# Reading an antibody interface against a THUMP domain

The target is the THUMP domain of a probable tRNA sulfurtransferase from *Acholeplasma laidlawii*. The site is a largely helical surface with an adjoining loop and strand, and the binder is an antibody Fv.

Target sequence: DEVIKQLGYVSGIHSFSYIYKTTKDIESIAQLAKEVIQKEVKLPTTFKIETKRTDKNYPLKSLEISQKVASLVLPSFDGLKVEVRNPETVLDIELRSEGTYIYVGK

Starting design: VH: QVELVQSGAEVKKPGESLKISCKGSGYTSKIDLIGWVRQAPGKGLEWMGIIDLDRGNARYSPSFQGQVTISADKSISTAYLQWSSLKASDTAMYYCARKKTDDGDLYMAYWGQGTLVTVSS VL: DIALTQPASVSGSPGQSITISCTGTSSDIGFFFVVSWYQQHPGKAPKLMIYEDSKRPSGVSNRFSGSKSGNTASLTISGLQAEDEADYYCSSLDNDIPNFVFGGGTKLTVL

Predicted structure:
Amino acid sequence: DEVIKQLGYVSGIHSFSYIYKTTKDIESIAQLAKEVIQKEVKLPTTFKIETKRTDKNYPLKSLEISQKVASLVLPSFDGLKVEVRNPETVLDIELRSEGTYIYVGK
Amino acid sequence: QVELVQSGAEVKKPGESLKISCKGSGYTSKIDLIGWVRQAPGKGLEWMGIIDLDRGNARYSPSFQGQVTISADKSISTAYLQWSSLKASDTAMYYCARKKTDDGDLYMAYWGQGTLVTVSS
Amino acid sequence: DIALTQPASVSGSPGQSITISCTGTSSDIGFFFVVSWYQQHPGKAPKLMIYEDSKRPSGVSNRFSGSKSGNTASLTISGLQAEDEADYYCSSLDNDIPNFVFGGGTKLTVL
């Protein structure tokens, strides 16, 4: 899996986000999501998985991907709680034709 | 093929310790989760907790938090359920369960045969 | 916390269809109300019959079907047979606590 550092700008402050890449199967996505949470997320937290799907031929819709990945991730971490409306942490999944990108949103 | 084999039945007295095991074979799944389920005599199924064999950490349902310890030895594909001090009310059948390989969702397709634990004076 | 409510018992005659309900407690069930159903004969381990609300594992008869509407899931057994007599449990993730819950179970009596 690949790690890509990406710069973001907020009111003249430069920031970094790490973007992680894997394949498009749900288990690989869930496994990488677990690794990203381990590395990037301070527990306890409320969280939401947001999925953007640009590969229109993928058989699952964005919400279905989010639900499946969350169900596989939640049992693995003490201190995770799903919160859809005002989460402290957002885990972003971007599913494209060439692969899946995962990162902690800002 | 996936198998879950649990350790044999136990007869214990209150206050004794106990560790029972659930050994799996045939797994190819990247997500490796084992749940423990209790069934008291004549009663329904209760989830006790779940362990992630990759991470080695366990999660407990609220009524079992602090009452048992769930642990694992990944090198031999084994999960454990452990009491430091048994009570008569711990008398029950205990099952382990594991998700089906290659499926993306969490549900328990594979079940061990059960371990009967009897705690009586 | 989510609680799953099932009727304590249901009965039917051979050849009939019966339905077992599983109702979640809360409009906040939402994201994780994804239901699996387990069959348990006396003295045996549970067996997965339905997952993801309506999917059957290979080897499970198409007489078993699952559905969900709102916060109520249903298991339907058509063409009821004597061997269907068993306890049936629904299960789902708990939105508030990342763990599983079972319904209380339903005893199905045939005849």

Numbering is sequential along each chain. Binder residues and edits are marked VH or VL; unmarked residues belong to the target. In the starting model, VH meets E27, K34, K68 and the stretch from L74 to D78, while VL covers Q67, A70, S71 and V82.

All structures and outcomes here are computed: each verdict comes from a prediction of the interface, with no assay behind it.

## Variant 1: VH D52F and VL P98Y

This pair is predicted to impair binding relative to the start. VH D52 forms a salt bridge with K34 and a hydrogen bond to S76, neither of which a phenylalanine side chain can supply. VL P98 only grazes L74, P75 and F77. The variant cannot be placed reliably, so lost polar contacts and added bulk both remain possible causes.

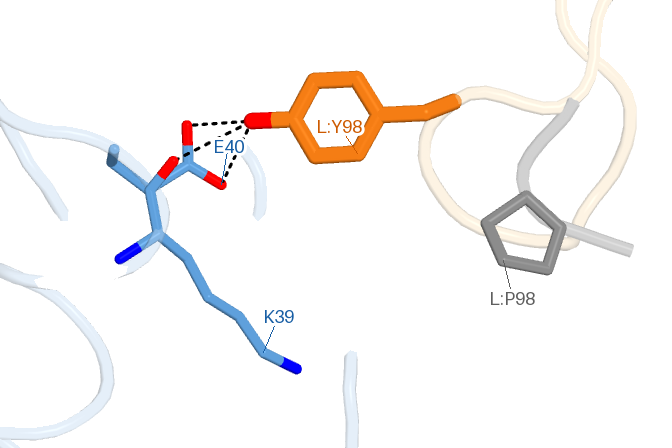
VL P98Y near target K39 and E40, with the old binder laid onto the new pose, the old side chain gray, the new one orange and target residues blue. Each close-up shows one of several predicted models, with close polar atoms joined by dashes; only those that persist from model to model count as bonds in the text.

## Variant 2: VH S29K/R55Q

The ranking hardly moves, and the start is retained. VH S29 hydrogen-bonds to E27, while VH R55 bonds to Q38 and the S76 backbone and rests against F77. Both replacements can still donate hydrogen bonds, but the new pose is too uncertain to show whether they do.

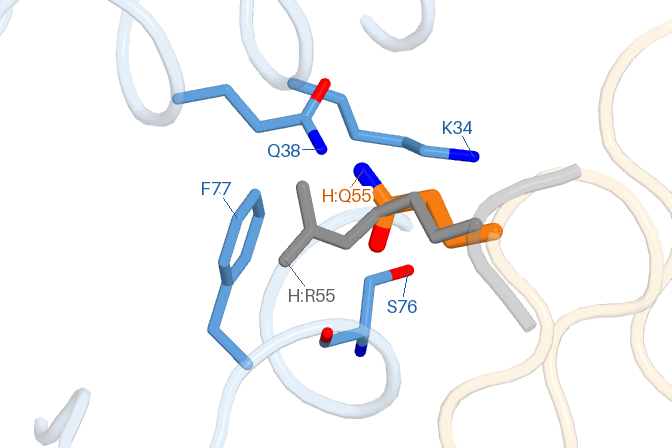
VH R55Q with target K34, Q38, S76 and F77.

## Variant 3: VH I31H/D54N/L106G

This variant ranks lower than the start. VH I31 lies against E27, A30 and Q31, and VH L106 against S71 and P75; VH D54 is peripheral. Histidine is more polar than isoleucine and glycine has no side chain, so poorer packing is plausible, though no dependable pose confirms it.

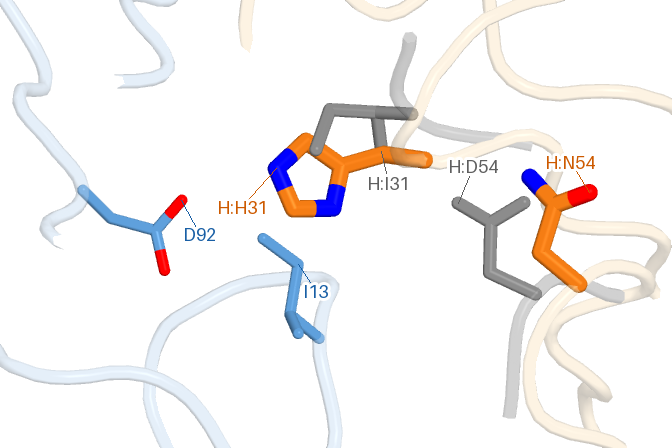
VH I31H/D54N with target I13 and D92, the old binder overlaid on the new pose.

## Variant 4: VH D105W and VL L93K

The result is expected to be a weaker binder than the start. Tryptophan removes the charge that pairs VH D105 with K68, and lysine adds a positive charge where VL L93 touches S71. The new geometry is unresolved, but a more positive surface probably suits K68 poorly.

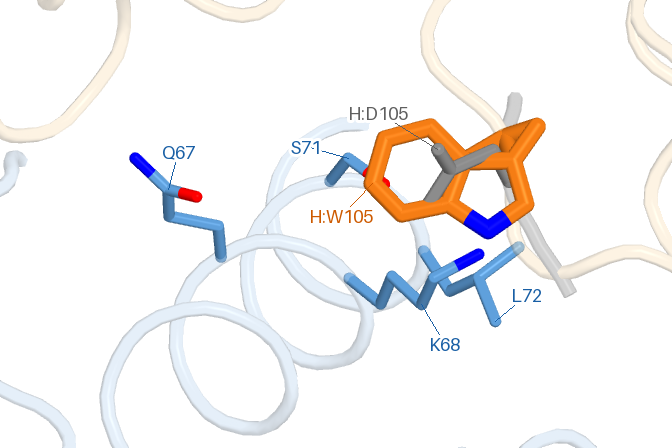
VH D105W with target Q67, K68, S71 and L72.

## Variant 5: VH K99I/D103R and VL P98E

Together these edits are predicted to diminish binding. VH K99 forms a salt bridge with E27 and leans on L72, and isoleucine could preserve only the packing. The other two edits put new charges at positions that scarcely reach the target. Without a trustworthy pose, the contacts cannot say which matters.

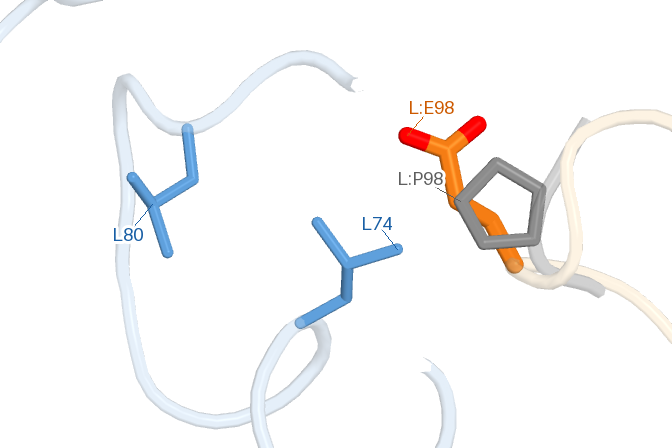
VL P98E with target L74 and L80, the old binder overlaid on the new pose.

## Variant 6: VH L33S and VL D96S

The two serines rank lower, leaving the start as the best design so far. VH L33 sits against P75 and VL D96 against K81. Serine may be too small and polar to cover the proline ring, although the variant's placement is uncertain.

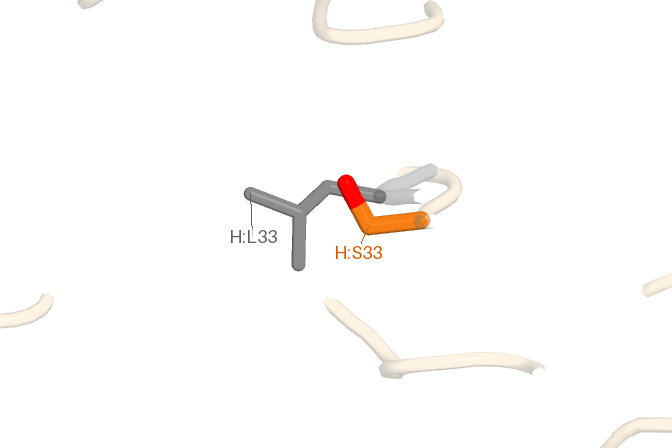
VH L33S, the old binder overlaid on the new pose, with no target residue near enough to draw.

## Variant 7: VH D54S/R59K

This pair is predicted to improve binding and is carried forward. VH K59 keeps arginine's hydrogen bonds to the L74 and F77 backbones and its packing against P75 and F77, but gives up D78, salt bridge included. VH position 54 stays marginal.

Elsewhere, VH K30 gains a backbone hydrogen bond to E27, VH L106 leaves P75, and VL K55 is no longer close to K68. Relief of that like-charge pairing may help, but the local contacts do not explain the gain.

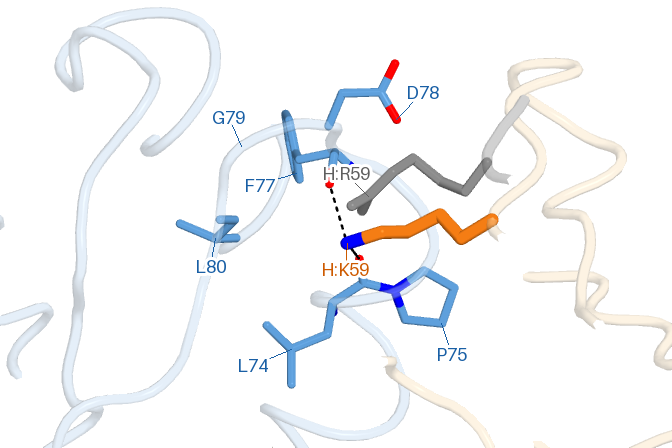
VH R59K with target L74, P75, F77 and D78.

## Variant 8: VH I31F/K59R and VL F31S

This combination ranks far lower than variant 7 and is dropped. In variant 7, VL F31 covers the hydrophobic L63, V82 and V84, which serine could hardly do. The VH edits enlarge a side chain touching E27, A30 and L72 and restore arginine beside P75. Losing the VL ring is a plausible cost, but there is no reliable pose to check.

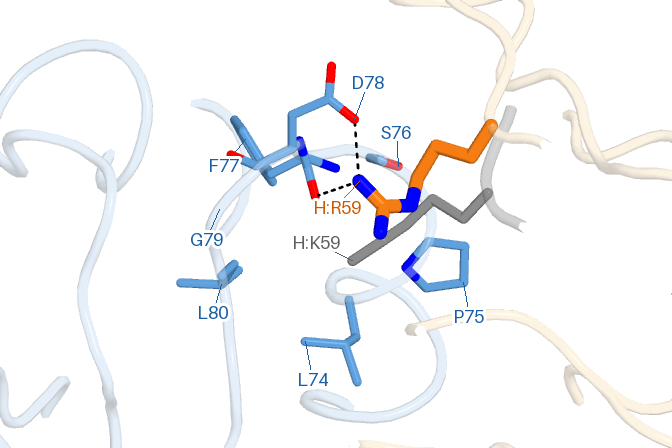
VH K59R with the target stretch from L74 to L80.

## Variant 9: VH S54D and VL P98V

A large boost in binding is predicted over variant 7, making this the best design so far. VL P98 has no steady contact in that design, whereas valine packs against L74. The restored VH D54 makes no lasting contact.

VL I97 also gains packing against A70, VH N57 reaches F77, and VL F32 adds a backbone hydrogen bond to Q67, while VH K59 loses its bond to L74. A compact hydrophobic side chain beside L74 is the likelier explanation, though the edits are not tested separately.

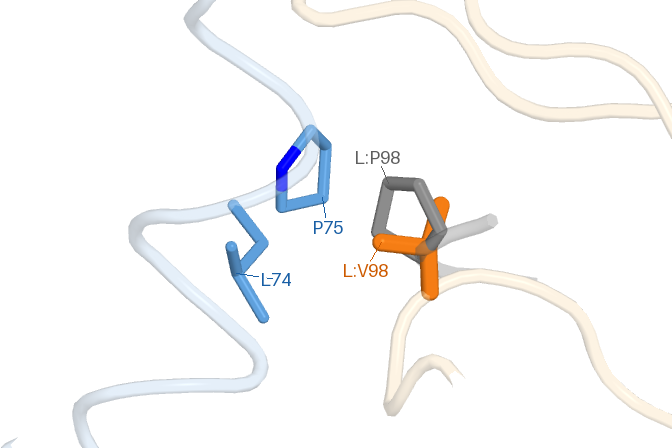
VL P98V with target L74 and P75.

## Variant 10: VH I31F/R55N/K59R

These edits rank higher than variant 9, and all are kept. VH F31 retains isoleucine's packing against E27, A30 and L72 and adds Q31, though a backbone bond to E27 goes. The shorter VH N55 holds the S76 backbone but releases Q38 and F77. VH R59 bonds to the backbones of both L74 and F77, where lysine reaches only F77.

Broader packing and arginine's extra hydrogen-bond donors may contribute. Since VH I31F/K59R also appears in variant 8, suspicion there shifts toward VL F31S, although the backgrounds differ.

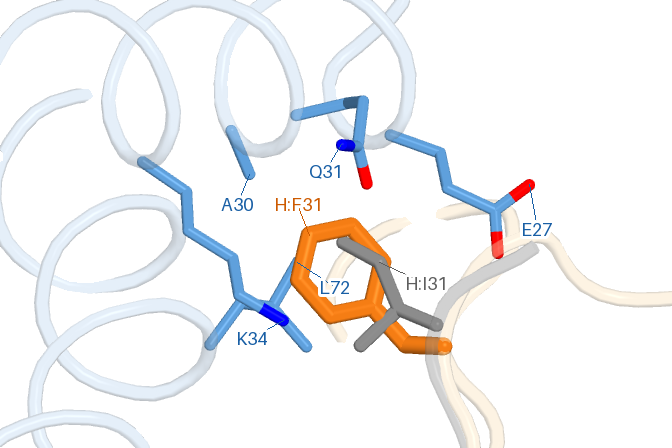
VH I31F with target E27, A30, Q31, K34 and L72.

## Variant 11: VH D54N/D103S and VL I97Y

Predicted binding is essentially unchanged, so variant 10 stays. VL I97 touches A70, S71, L74 and V82; tyrosine trades S71 and L74 for Q67. The backbone bond at VH position 103 moves from K68 to E27, and VH N54 has no steady partner. New packing elsewhere may offset the hydrogen bonds lost by VH S29 and VH K30.

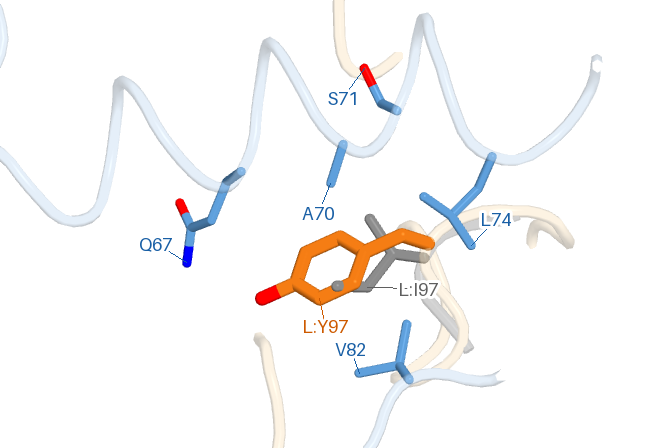
VL I97Y with target Q67, A70, S71, L74 and V82.

## Variant 12: VH G104L and VL F32Y/I97L

Compared with variant 10, this is expected to be a weaker binder. VH L104 packs against K68, which glycine only skims, and VL Y32 adds L63. However, VL L97 keeps only V82 among isoleucine's partners, and VH D105 loses its salt bridge to K68. Leucine's different branching may fit the hydrophobic patch less well, or bulk near K68 may disturb the charge pair.

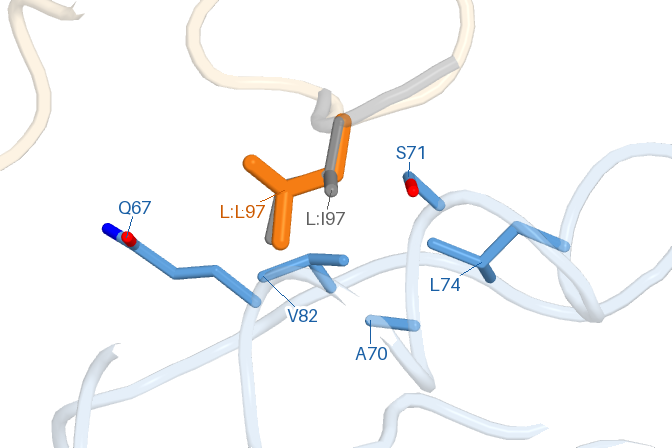
VL I97L with target Q67, A70, S71, L74 and V82.

## Variant 13: VH L33F/N57V/D102S

This set ranks slightly lower than variant 10 and is not kept. VH F33 touches L72 and P75 just as leucine does, and VH S102 gains a hydrogen bond to E27. Valine retains S76 but loses VH N57's bond to the P75 backbone and its contact with F77. Those losses, with others at VH S29, VH K30 and VH I50, may narrowly outweigh the gains, which include a salt bridge from VH R59 to D78.

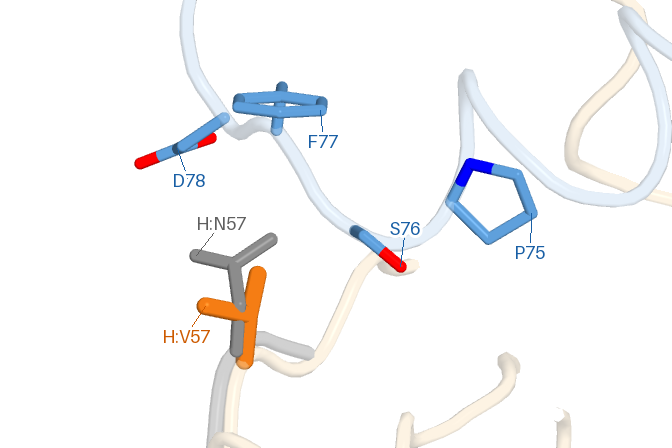
VH N57V with target P75, S76, F77 and D78.

## Variant 14: VH K99L/L106N

The pair is predicted to impair binding severely. In variant 10, VH K99 hydrogen-bonds to S71 and VH L106 lies along Q67 and K68. The edits make the polar side chain nonpolar and the nonpolar one polar, plausibly spoiling both roles, but no credible pose emerges.

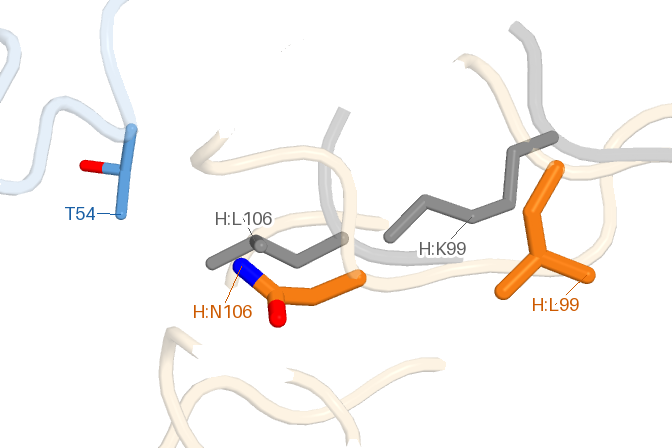
VH K99L/L106N with target T54, the old binder overlaid on the new pose.

## The final design

Variant 10 is the overall best and ranks far higher than the start. Its net edits are VH I31F/R55N and VL P98V.

Final sequence: VH: QVELVQSGAEVKKPGESLKISCKGSGYTSKFDLIGWVRQAPGKGLEWMGIIDLDNGNARYSPSFQGQVTISADKSISTAYLQWSSLKASDTAMYYCARKKTDDGDLYMAYWGQGTLVTVSS VL: DIALTQPASVSGSPGQSITISCTGTSSDIGFFFVVSWYQQHPGKAPKLMIYEDSKRPSGVSNRFSGSKSGNTASLTISGLQAEDEADYYCSSLDNDIVNFVFGGGTKLTVL

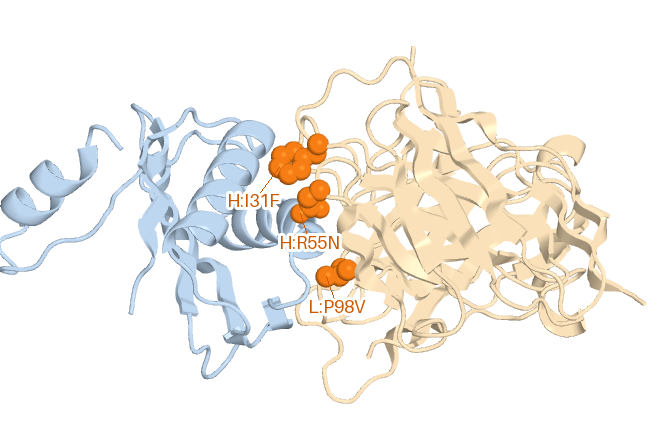
The whole final complex, with the target pale blue, the binder pale orange and side chains that differ from the start as orange spheres.

## What this target wants

Every variant combines edits, so preferences at single positions are inferences. The predictions favor well-fitted hydrophobic side chains: phenylalanine at VH 31 against A30 and L72, leucine at VH 33 over P75, leucine at VH 106 along Q67 and K68, and isoleucine and valine at VL 97 and VL 98 around L74.

They also favor hydrogen-bond donors facing the backbone from L74 to F77, supplied by VH N55, VH N57 and VH R59, with VH K99 serving S71. Acidic partners suit the target's lysines: VH D52 for K34, and VH D105 and VL E52 for K68.

The rankings argue against replacing those aspartates with aromatics, making VH K99 nonpolar, putting small or polar residues at VH 33, VH 106 or VL 31, and placing tyrosine or glutamate at VL 98.